Side-chain swaps in a nanobody against a response regulator receiver protein

The target was a response regulator receiver protein from Halobacteria, possibly one domain of a longer chain. Its binding site spanned helices, loops and a little strand, mixing hydrophobic side chains with charged ones that were mostly acidic. Every structure and every verdict on binding here was computed, not measured.

Target sequence: MTAEIVIAEDDETTREVVEFNLTDNGWDVVAFTDGDACWEHLGSRTSDPPDLVVLDVMMPELDGISVLERIRDHDALVDLPVVMLTSRNREEDIVQALDAGADDFVAKPFSEAELVGRIEVVLDAV

Starting nanobody: QVQLVESGGGLVQAGGSLRLSCAASGFKRAFAPYGWYRQAPGKQRELVAAIVGVGITLYADFVKGRFTISRGNAKNTVYLQMNSLSVEDTAVYYCATGNGRISDDGSPDYWGQGTQVTVSS

Structure prediction before any mutation:
């Protein structure tokens, strides 16, 4: 079985780049444009969750940190690997996201090698 | 049942070094967050160092480059390398982790029993 990755990213260009890079690496990808849609999807499949979630920090309706907090508070999803996408590179903001329960982060702009490599490390750690 | 066991404490001369170890069991997260805390007699418990995510580290100001937190090769093992110790570093050192925030004051879900570090002048 190939790994399945859920992504949530509101910027169309970024979302298409992430989908392409992950699909090109051989992963199945399901993409959402906001945190509410992403959270509804995760909630509908708690008995068959994805292998990893990629969340942009800044999204309309429900932001990425809020989705992450819900994942970590949900008994069936609490162990789900999460990688955050951030446009900020202030150490305090990165530490805040990781302290909220993220496994890693990728700063925008990113290369395919950086994105895929960080996801591979998190997937292999499980 | 998450359990944390610290080791490596002891008596050391000022200027010396110690390496504290924390072994955690029962925790399933890929990269569980860990914090080292300390409590000296008559003082509040305070964060010393934290490691979150794959390997982002955070240190209290009083560490001043003397200590290093790291993850071990074995799953759920964390170290605190302490160099250039002074009598002000004398305290009980605790390892802590949780599903939520690790750097919040008093917030980690799980704590070890602590290991005594005593620095003599």
């Amino acid at each position: 079985m190939t790994a399945e990755i859920v992504i949530a990213e509101d910027d169309e260009t970024t979302r298409e780049v992430v989908e392409f890079n992950l699909t090109d690496n051989g992963w199945d990808v399901v993409a959402f444009t906001d945190g509410d849609a992403c959270w509804e999807h995760l909630g509908s499949r708690t008995s068959d969750p994805p292998d990893l979630v990629v969340l942009d920090v800044m999204m309309p309706e429900l932001d990425g940190i809020s989705v992450l907090e819900r994942i970590r508070d949900h008994d069936a999803l609490v162990d789900l690997p999460v990688v955050m996408l951030t446009s900020r590179n202030r150490e305090e903001d990165i530490v805040q996201a990781l302290d909220a329960g993220a496994d890693d982060f990728v700063a925008k702009p990113f290369s395919e090698a950086e994105l895929v490599g960080r996801i591979e490390v998190v997937l292999d750690a499980v | 049942q998450v359990q944390l066991v610290e080791s490596g404490g002891g008596l050391v001369q000022a200027g010396g070094s110690l390496r504290l170890s924390c072994a955690a069991s029962g925790f399933k997260r890929a990269f569980a967050p860990y914090g080292w805390y300390r409590q000296a007699p008559g003082k509040q418990r305070e964060l010393v160092a934290a490691i979150v995510g794959v390997g982002i580290t955070l240190y209290a100001d009083f560490v001043k480059g003397r200590f290093t937190i790291s993850r071990g090769n074995a799953k759920n093992t964390v170290y605190l390398q302490m160099n250039s110790l002074s009598v002000e570093d004398t305290a009980v050192y605790y390892c802590a982790t949780g599903n939520g925030r690790i750097s919040d004051d008093g917030s980690p879900d799980y704590w070890g029993q602590g290991t005594q570090v005593t620095v003599s002048s």

Residues are numbered sequentially along each chain, without an antibody numbering scheme. At the start, the binder's CDR1 loop reached from target Arg72 and Asp79 to Ala125, CDR2 lay against target Leu98, Asp103 and Asp104, and CDR3 gathered around target Asp99. Each candidate was made from the best design so far, called the parent, and compared with it.

The first candidate carried A30P in CDR1, where Ala30 only grazed target Asp103, Val122, Ala125 and Val126. Neither parent nor candidate was predicted to be the better binder, so the parent stayed. Proline rested against target Pro81, Ala125 and Val126, and binder Asp104 no longer sat near the like charge of target Asp99, but these changes brought no clear benefit.

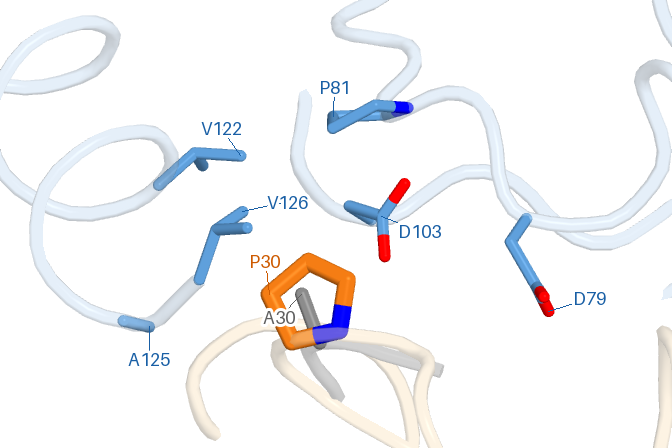
A30P is shown with the old side chain in gray, the new one in orange, and target residues including Pro81, Ala125 and Val126 in blue. Only one of the repeated predictions is pictured each time, with dashes for its possible hydrogen bonds; the description keeps to bonds found in a majority of the models.

N99H changed a CDR3 asparagine that leaned on target Val78. This candidate was predicted to gain affinity and became the parent. His99 kept Val78 and also reached target Arg72, while binder Asp104 again lost its closeness to target Asp99. The flat imidazole ring may have offered the arginine a useful packing surface, at least in this design.

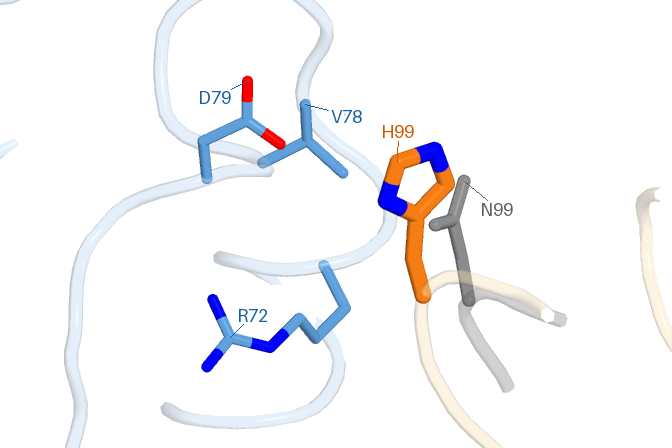
N99H is shown with target Arg72, Val78 and Asp79.

A30P was tried on the new parent, in which Ala30 touched target Ala125. According to the prediction, it made the binder worse at holding the target, and it was dropped. Proline touched the same residue, so the contacts did not explain the loss.

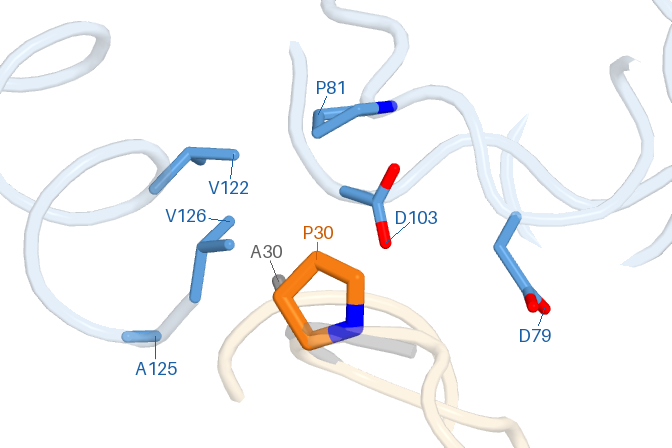
A30P is shown near target Val122, Ala125 and Val126.

R29E reversed a charge in CDR1. Arg29 formed a salt bridge with target Asp103, hydrogen-bonded to the backbone of target Gly101, and lay against target Asp79 and the like-charged Arg72. Of the two designs, the parent was by far the better predicted binder. The candidate could not be placed reliably on the target. A glutamate would probably both forfeit the salt bridge and be repelled by the nearby aspartates.

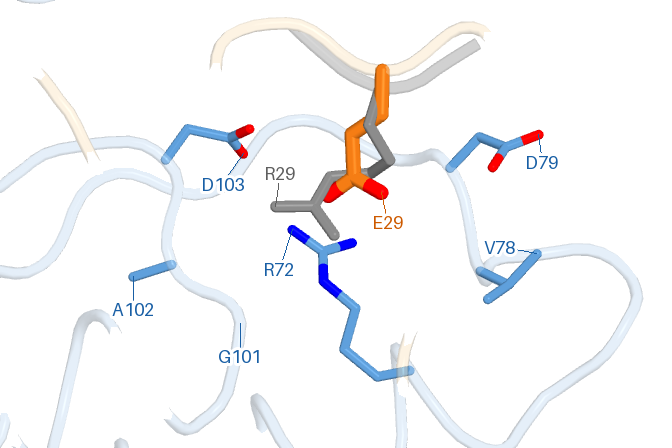
R29E is laid onto the parent's pose beside target Arg72, Asp79, Gly101 and Asp103.

A30Y put a large aromatic ring where the binder's alanine met target Ala125. The candidate was predicted to lose a great deal of affinity and was set aside. No dependable bound arrangement emerged, which suggested that the space suiting a methyl group could not take a tyrosine.

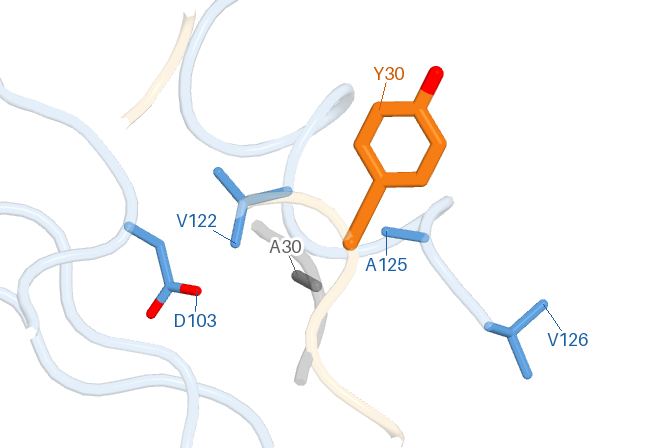
A30Y is shown with target Asp103, Val122, Ala125 and Val126.

S103L replaced a CDR3 serine that hydrogen-bonded to target Asp99 through both side chain and backbone. In the prediction, the swap made the binder better at holding the target, and it was carried forward with N99H. Leu103 kept the backbone bond and packed against Asp99, while binder Phe31 lost a backbone bond to target Asp103. The added packing may have outweighed the hydroxyl's bond, since an exposed hydrogen bond competes with water and is often worth little.

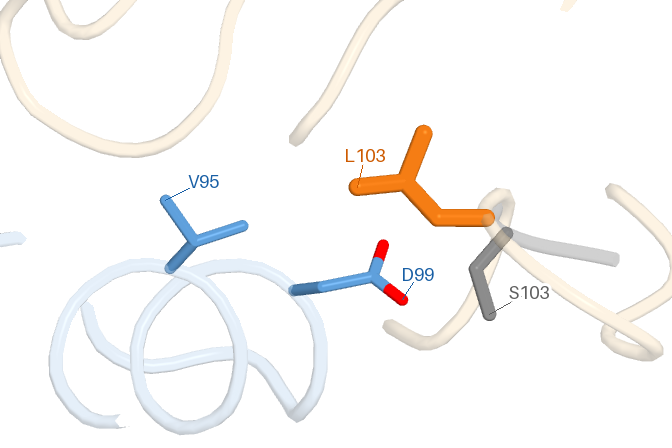
S103L is shown beside target Val95 and Asp99.

F31K altered the CDR1 phenylalanine that lay across target Asp103, Val122 and Ala125. Between parent and candidate, the prediction strongly favored the parent. Lys31 retained only Ala125. Binder Lys28 also left target Asp79 and binder Arg29 lost its salt bridge, although binder Ile56 gained contact with target Phe105. A flexible, charged chain was probably a poor substitute for a ring on this largely hydrophobic patch, and it seemed to unsettle the rest of the loop.

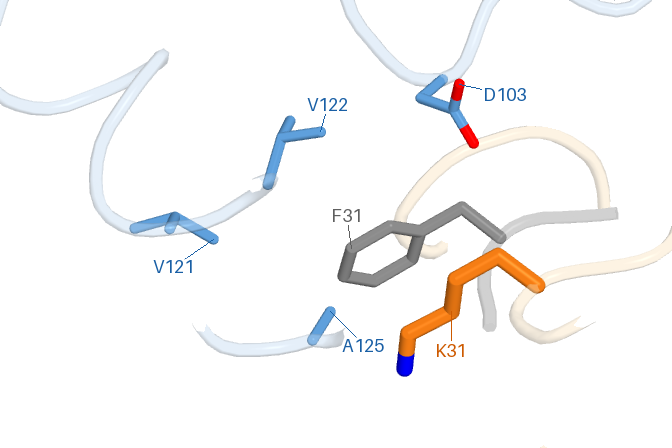
F31K is shown with target Asp103, Val121, Val122 and Ala125.

A30P came up again, now with Leu103 in place and Ala30 still against target Ala125. The candidate was expected to keep about the parent's affinity and was not adopted. Proline simply took over the alanine's contact.

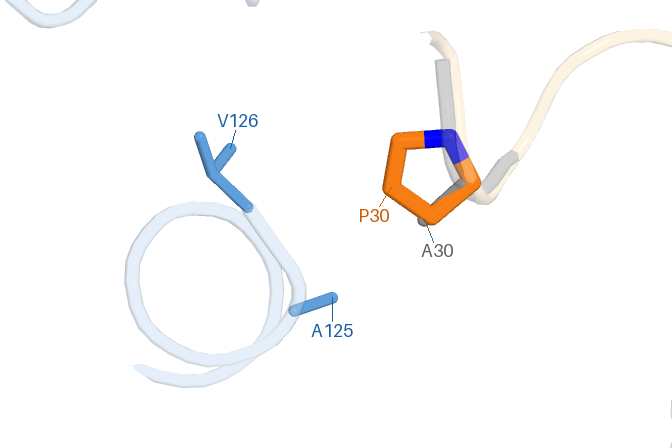
A30P is shown next to target Ala125 and Val126.

F31W enlarged the binder's ring that touched target Asp103, Val122 and Ala125. As modelled, the swap weakened the hold on the target, and Phe31 stayed. Trp31 kept Asp103 and Val122 but exchanged Ala125 for target Val121. Being aromatic was apparently not enough, and the broader indole may have matched the patch less well.

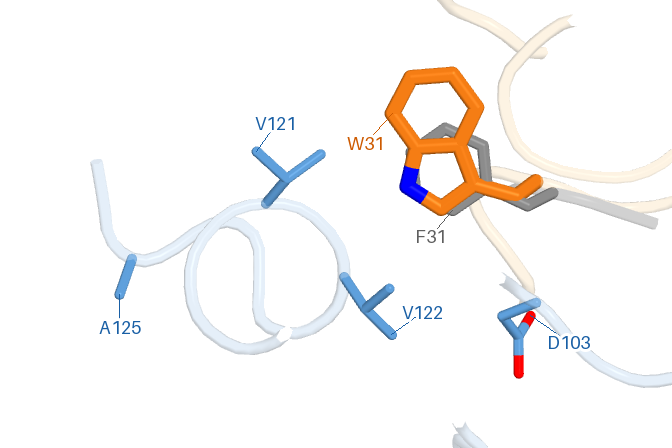
F31W is shown among target Asp103, Val121, Val122 and Ala125.

I56F changed a CDR2 isoleucine that rested on target Leu98. Neither design came out as the better predicted binder, so the parent was retained. Phe56 kept Leu98 and spread along the target helix to Glu91, Ile94 and Val95. Touching more residues did not by itself raise the computed affinity.

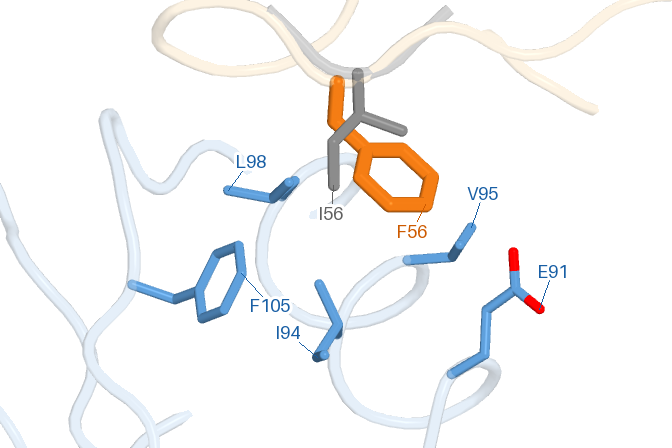
I56F is shown with target Glu91, Ile94, Val95 and Leu98.

I56Y+R101Y+L103H changed CDR2 and CDR3 together. In the parent, Ile56 touched target Leu98, Arg101 lay against target Asp99 and Ala100, and Leu103 against Asp99, with both CDR3 residues bonding to that aspartate through their backbones. The candidate was predicted to lose affinity and was discarded.

Tyr56 added contact with target Phe105 and hydrogen bonds to target Asp104 and Arg118. Tyr101 added a bond to target Glu69, and His103 bonded to Asp99 by its side chain instead of its backbone. Meanwhile, binder Leu58 left target Val95, and binder Ile102 lost its backbone bond to Asp99. The new polar contacts may not have repaid those losses, though no single swap could be blamed.

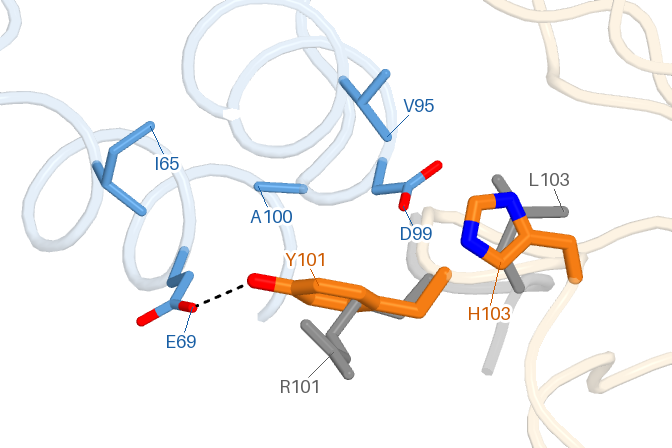
R101Y and L103H are shown with target Glu69, Val95, Asp99 and Ala100.

H99N restored the original asparagine where the binder's histidine touched target Arg72 and Val78. By the prediction, this left the binder no better or worse at holding the target, and His99 remained. Asn99 touched only Val78, and binder Arg29 lost its salt bridge to target Asp103. The contacts did not explain why this cost so little, and the histidine's earlier advantage may have depended on the surrounding sequence.

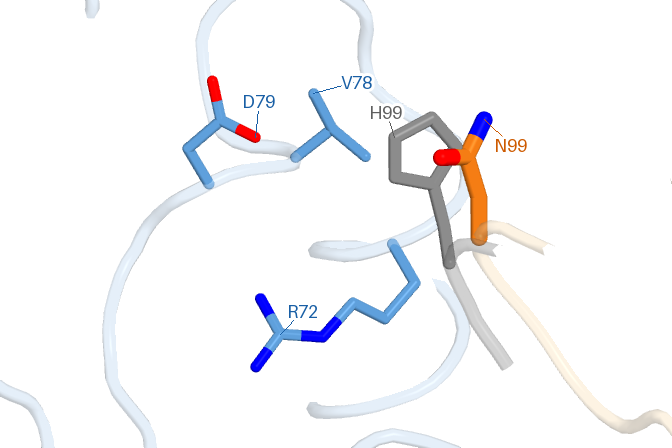
H99N is shown beside target Arg72, Val78 and Asp79.

G53N added a side chain to a CDR2 glycine that lightly brushed target Leu98, Ala102 and Asp103. The parent was predicted to be much the better binder of the two, and the candidate had no trustworthy pose. There may have been no room for asparagine, or the loop may have needed a backbone shape that favors glycine. Either could have disturbed the backbone bond between neighboring binder Val54 and target Asp103.

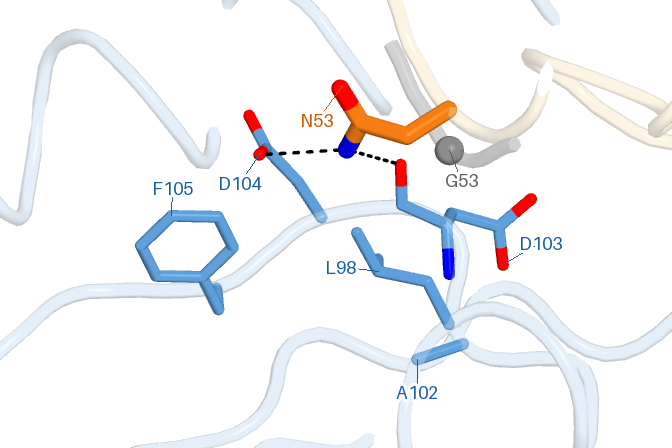
G53N is shown near target Leu98, Ala102 and Asp103.

I102Y replaced a CDR3 isoleucine whose link to the target was a backbone hydrogen bond to Asp99. The candidate was computed to lose affinity heavily and was rejected. Tyr102 kept that bond, while binder Phe31 lost contact with target Asp103. So small a change in contacts did not account for so large a drop, and the isoleucine may have mattered to the loop's own shape.

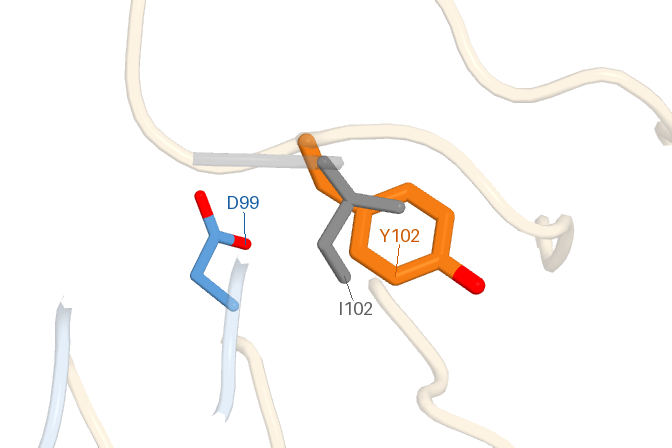
I102Y is shown with target Asp99.

H99F put a nonpolar ring in place of the binder's histidine against target Arg72 and Val78. According to the prediction, the binder became worse at holding the target, so the swap was not kept. Phe99 touched Val78 but not Arg72, and binder Phe31 regained a backbone bond to target Asp103. Asparagine had also given up Arg72 without a penalty on this parent, so phenylalanine's bulk or lack of polarity was the likelier cause.

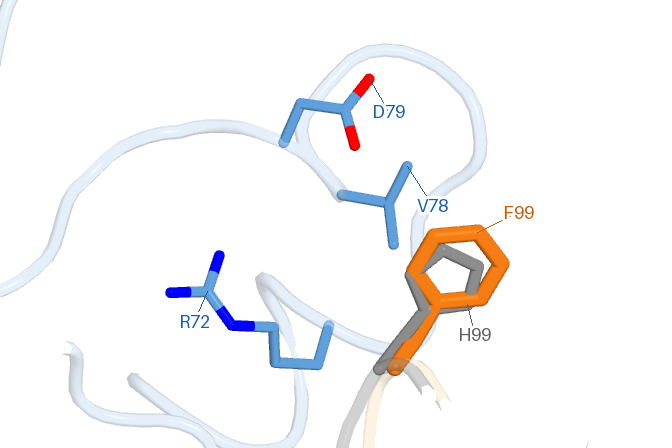
H99F is shown near target Arg72, Val78 and Asp79.

A30P+V52L+I56F combined a swap at Ala30, which touched target Ala125, with swaps at Val52 and Ile56, which both met target Leu98. Of the two designs, the candidate was the better predicted binder, and it became the parent.

Pro30 and Leu52 kept their predecessors' partners, and Phe56 again covered target Glu91, Ile94, Val95 and Leu98. In CDR3, Arg101 gained a backbone bond to target Asp99 as Leu103 lost one. A30P and I56F had each been neutral on the same parent, but V52L was never tested alone, so the gain belonged to the combination. The larger leucine and phenylalanine may have fitted around Leu98 better as a pair.

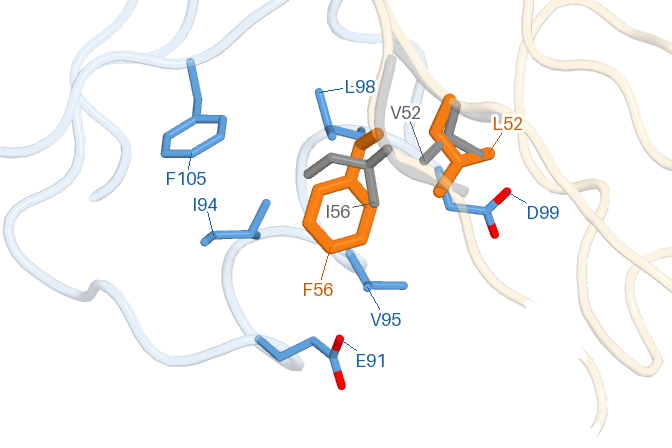
I56F and V52L are shown with target Glu91, Ile94, Val95 and Leu98.

F31G removed the binder's ring that now rested on target Val122 and Ala125. The candidate was expected to lose affinity and was dropped. Gly31 made only a backbone bond to target Asp103. Binder Val54 left target Val121 and binder His99 left target Arg72, while binder Pro30 reached target Val126 and binder Arg101 traded a backbone bond to target Asp99 for packing and a salt bridge. These adjustments apparently could not replace the ring's hydrophobic contact.

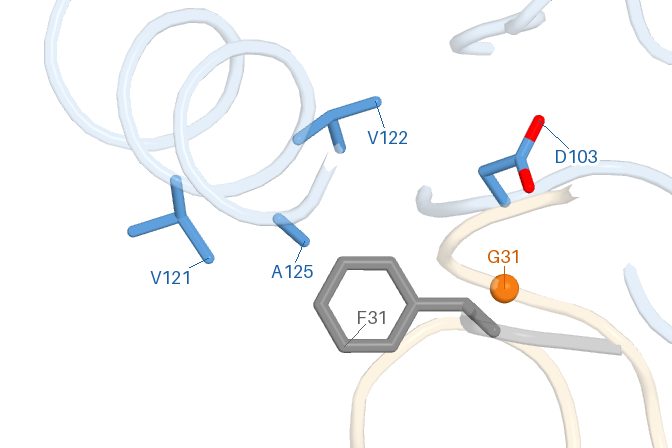
F31G is shown beside target Asp103, Val121, Val122 and Ala125.

R29N+G100H+R101Y changed CDR1 and CDR3. Binder Arg29 still engaged target Arg72, Asp79, Gly101 and Asp103, and binder Gly100 just skimmed target Asp99, Ala100 and Gly101. Binder Arg101 had a salt bridge to target Glu69 and backbone bonds to Asp99. In the prediction, the swaps left the hold on the target about unchanged, and the parent stood.

Asn29 made only glancing contact with Asp79 and Asp103. His100, however, lay against Arg72 and Ala100 and hydrogen-bonded to target Asp73 and the Ala100 backbone. Tyr101 bonded to Glu69, kept a backbone bond to Asp99, and packed against both and Ala100. Gains in CDR3 plausibly offset losses in CDR1.

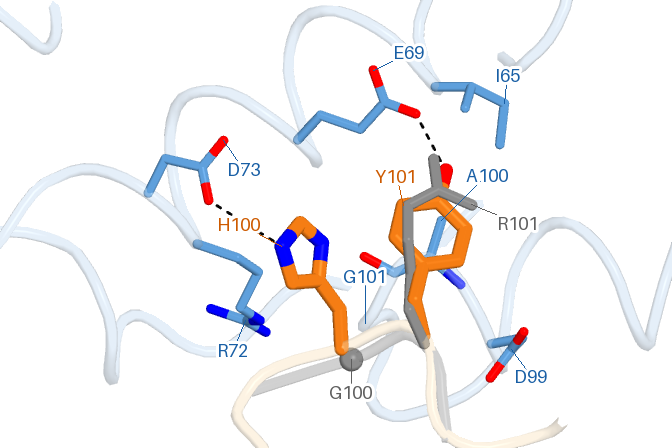
R101Y and G100H are shown with target Glu69, Arg72, Asp73, Asp99 and Ala100.

The best design overall carried A30P+V52L+I56F+N99H+S103L. It was predicted to bind far better than the starting nanobody, and its interface was modelled with confidence.

Final nanobody: QVQLVESGGGLVQAGGSLRLSCAASGFKRPFAPYGWYRQAPGKQRELVAAILGVGFTLYADFVKGRFTISRGNAKNTVYLQMNSLSVEDTAVYYCATGHGRILDDGSPDYWGQGTQVTVSS

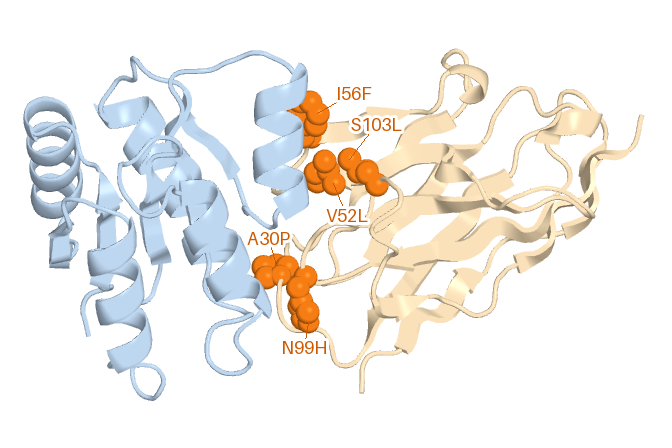
The whole final complex is shown with the target in pale blue, the binder in pale orange, and the side chains that differ from the start as orange spheres.

Against this target, the predictions favored a binder that used all three loops. In CDR1 they preferred Phe31 on target Val122 and Ala125 over lysine, tryptophan or glycine. They also favored Arg29 facing target Asp103 and Gly101, although asparagine was tolerated there when CDR3 changed with it. Position 30 suited a compact residue, either alanine or, depending on the other swaps, proline.

In CDR2, the predictions favored hydrophobic cover for the target helix around Val95 and Leu98, supplied by Leu52, Phe56 and Leu58, with Gly53 left bare and the Val54 backbone paired with target Asp103. The gain from Leu52 and Phe56 was seen only together and alongside Pro30. In CDR3, they favored backbone bonds from positions 101 and 102 to target Asp99, with Leu103 packed against it. Position 101 suited a side chain able to bond to target Glu69, and position 99 a polar one near target Arg72 and Val78, where histidine did at least as well as asparagine.

The swaps most worth avoiding, judged by predicted affinity, were an acid at binder position 29, a bulky ring at 30, lysine at 31, asparagine in place of Gly53, and tyrosine in place of Ile102.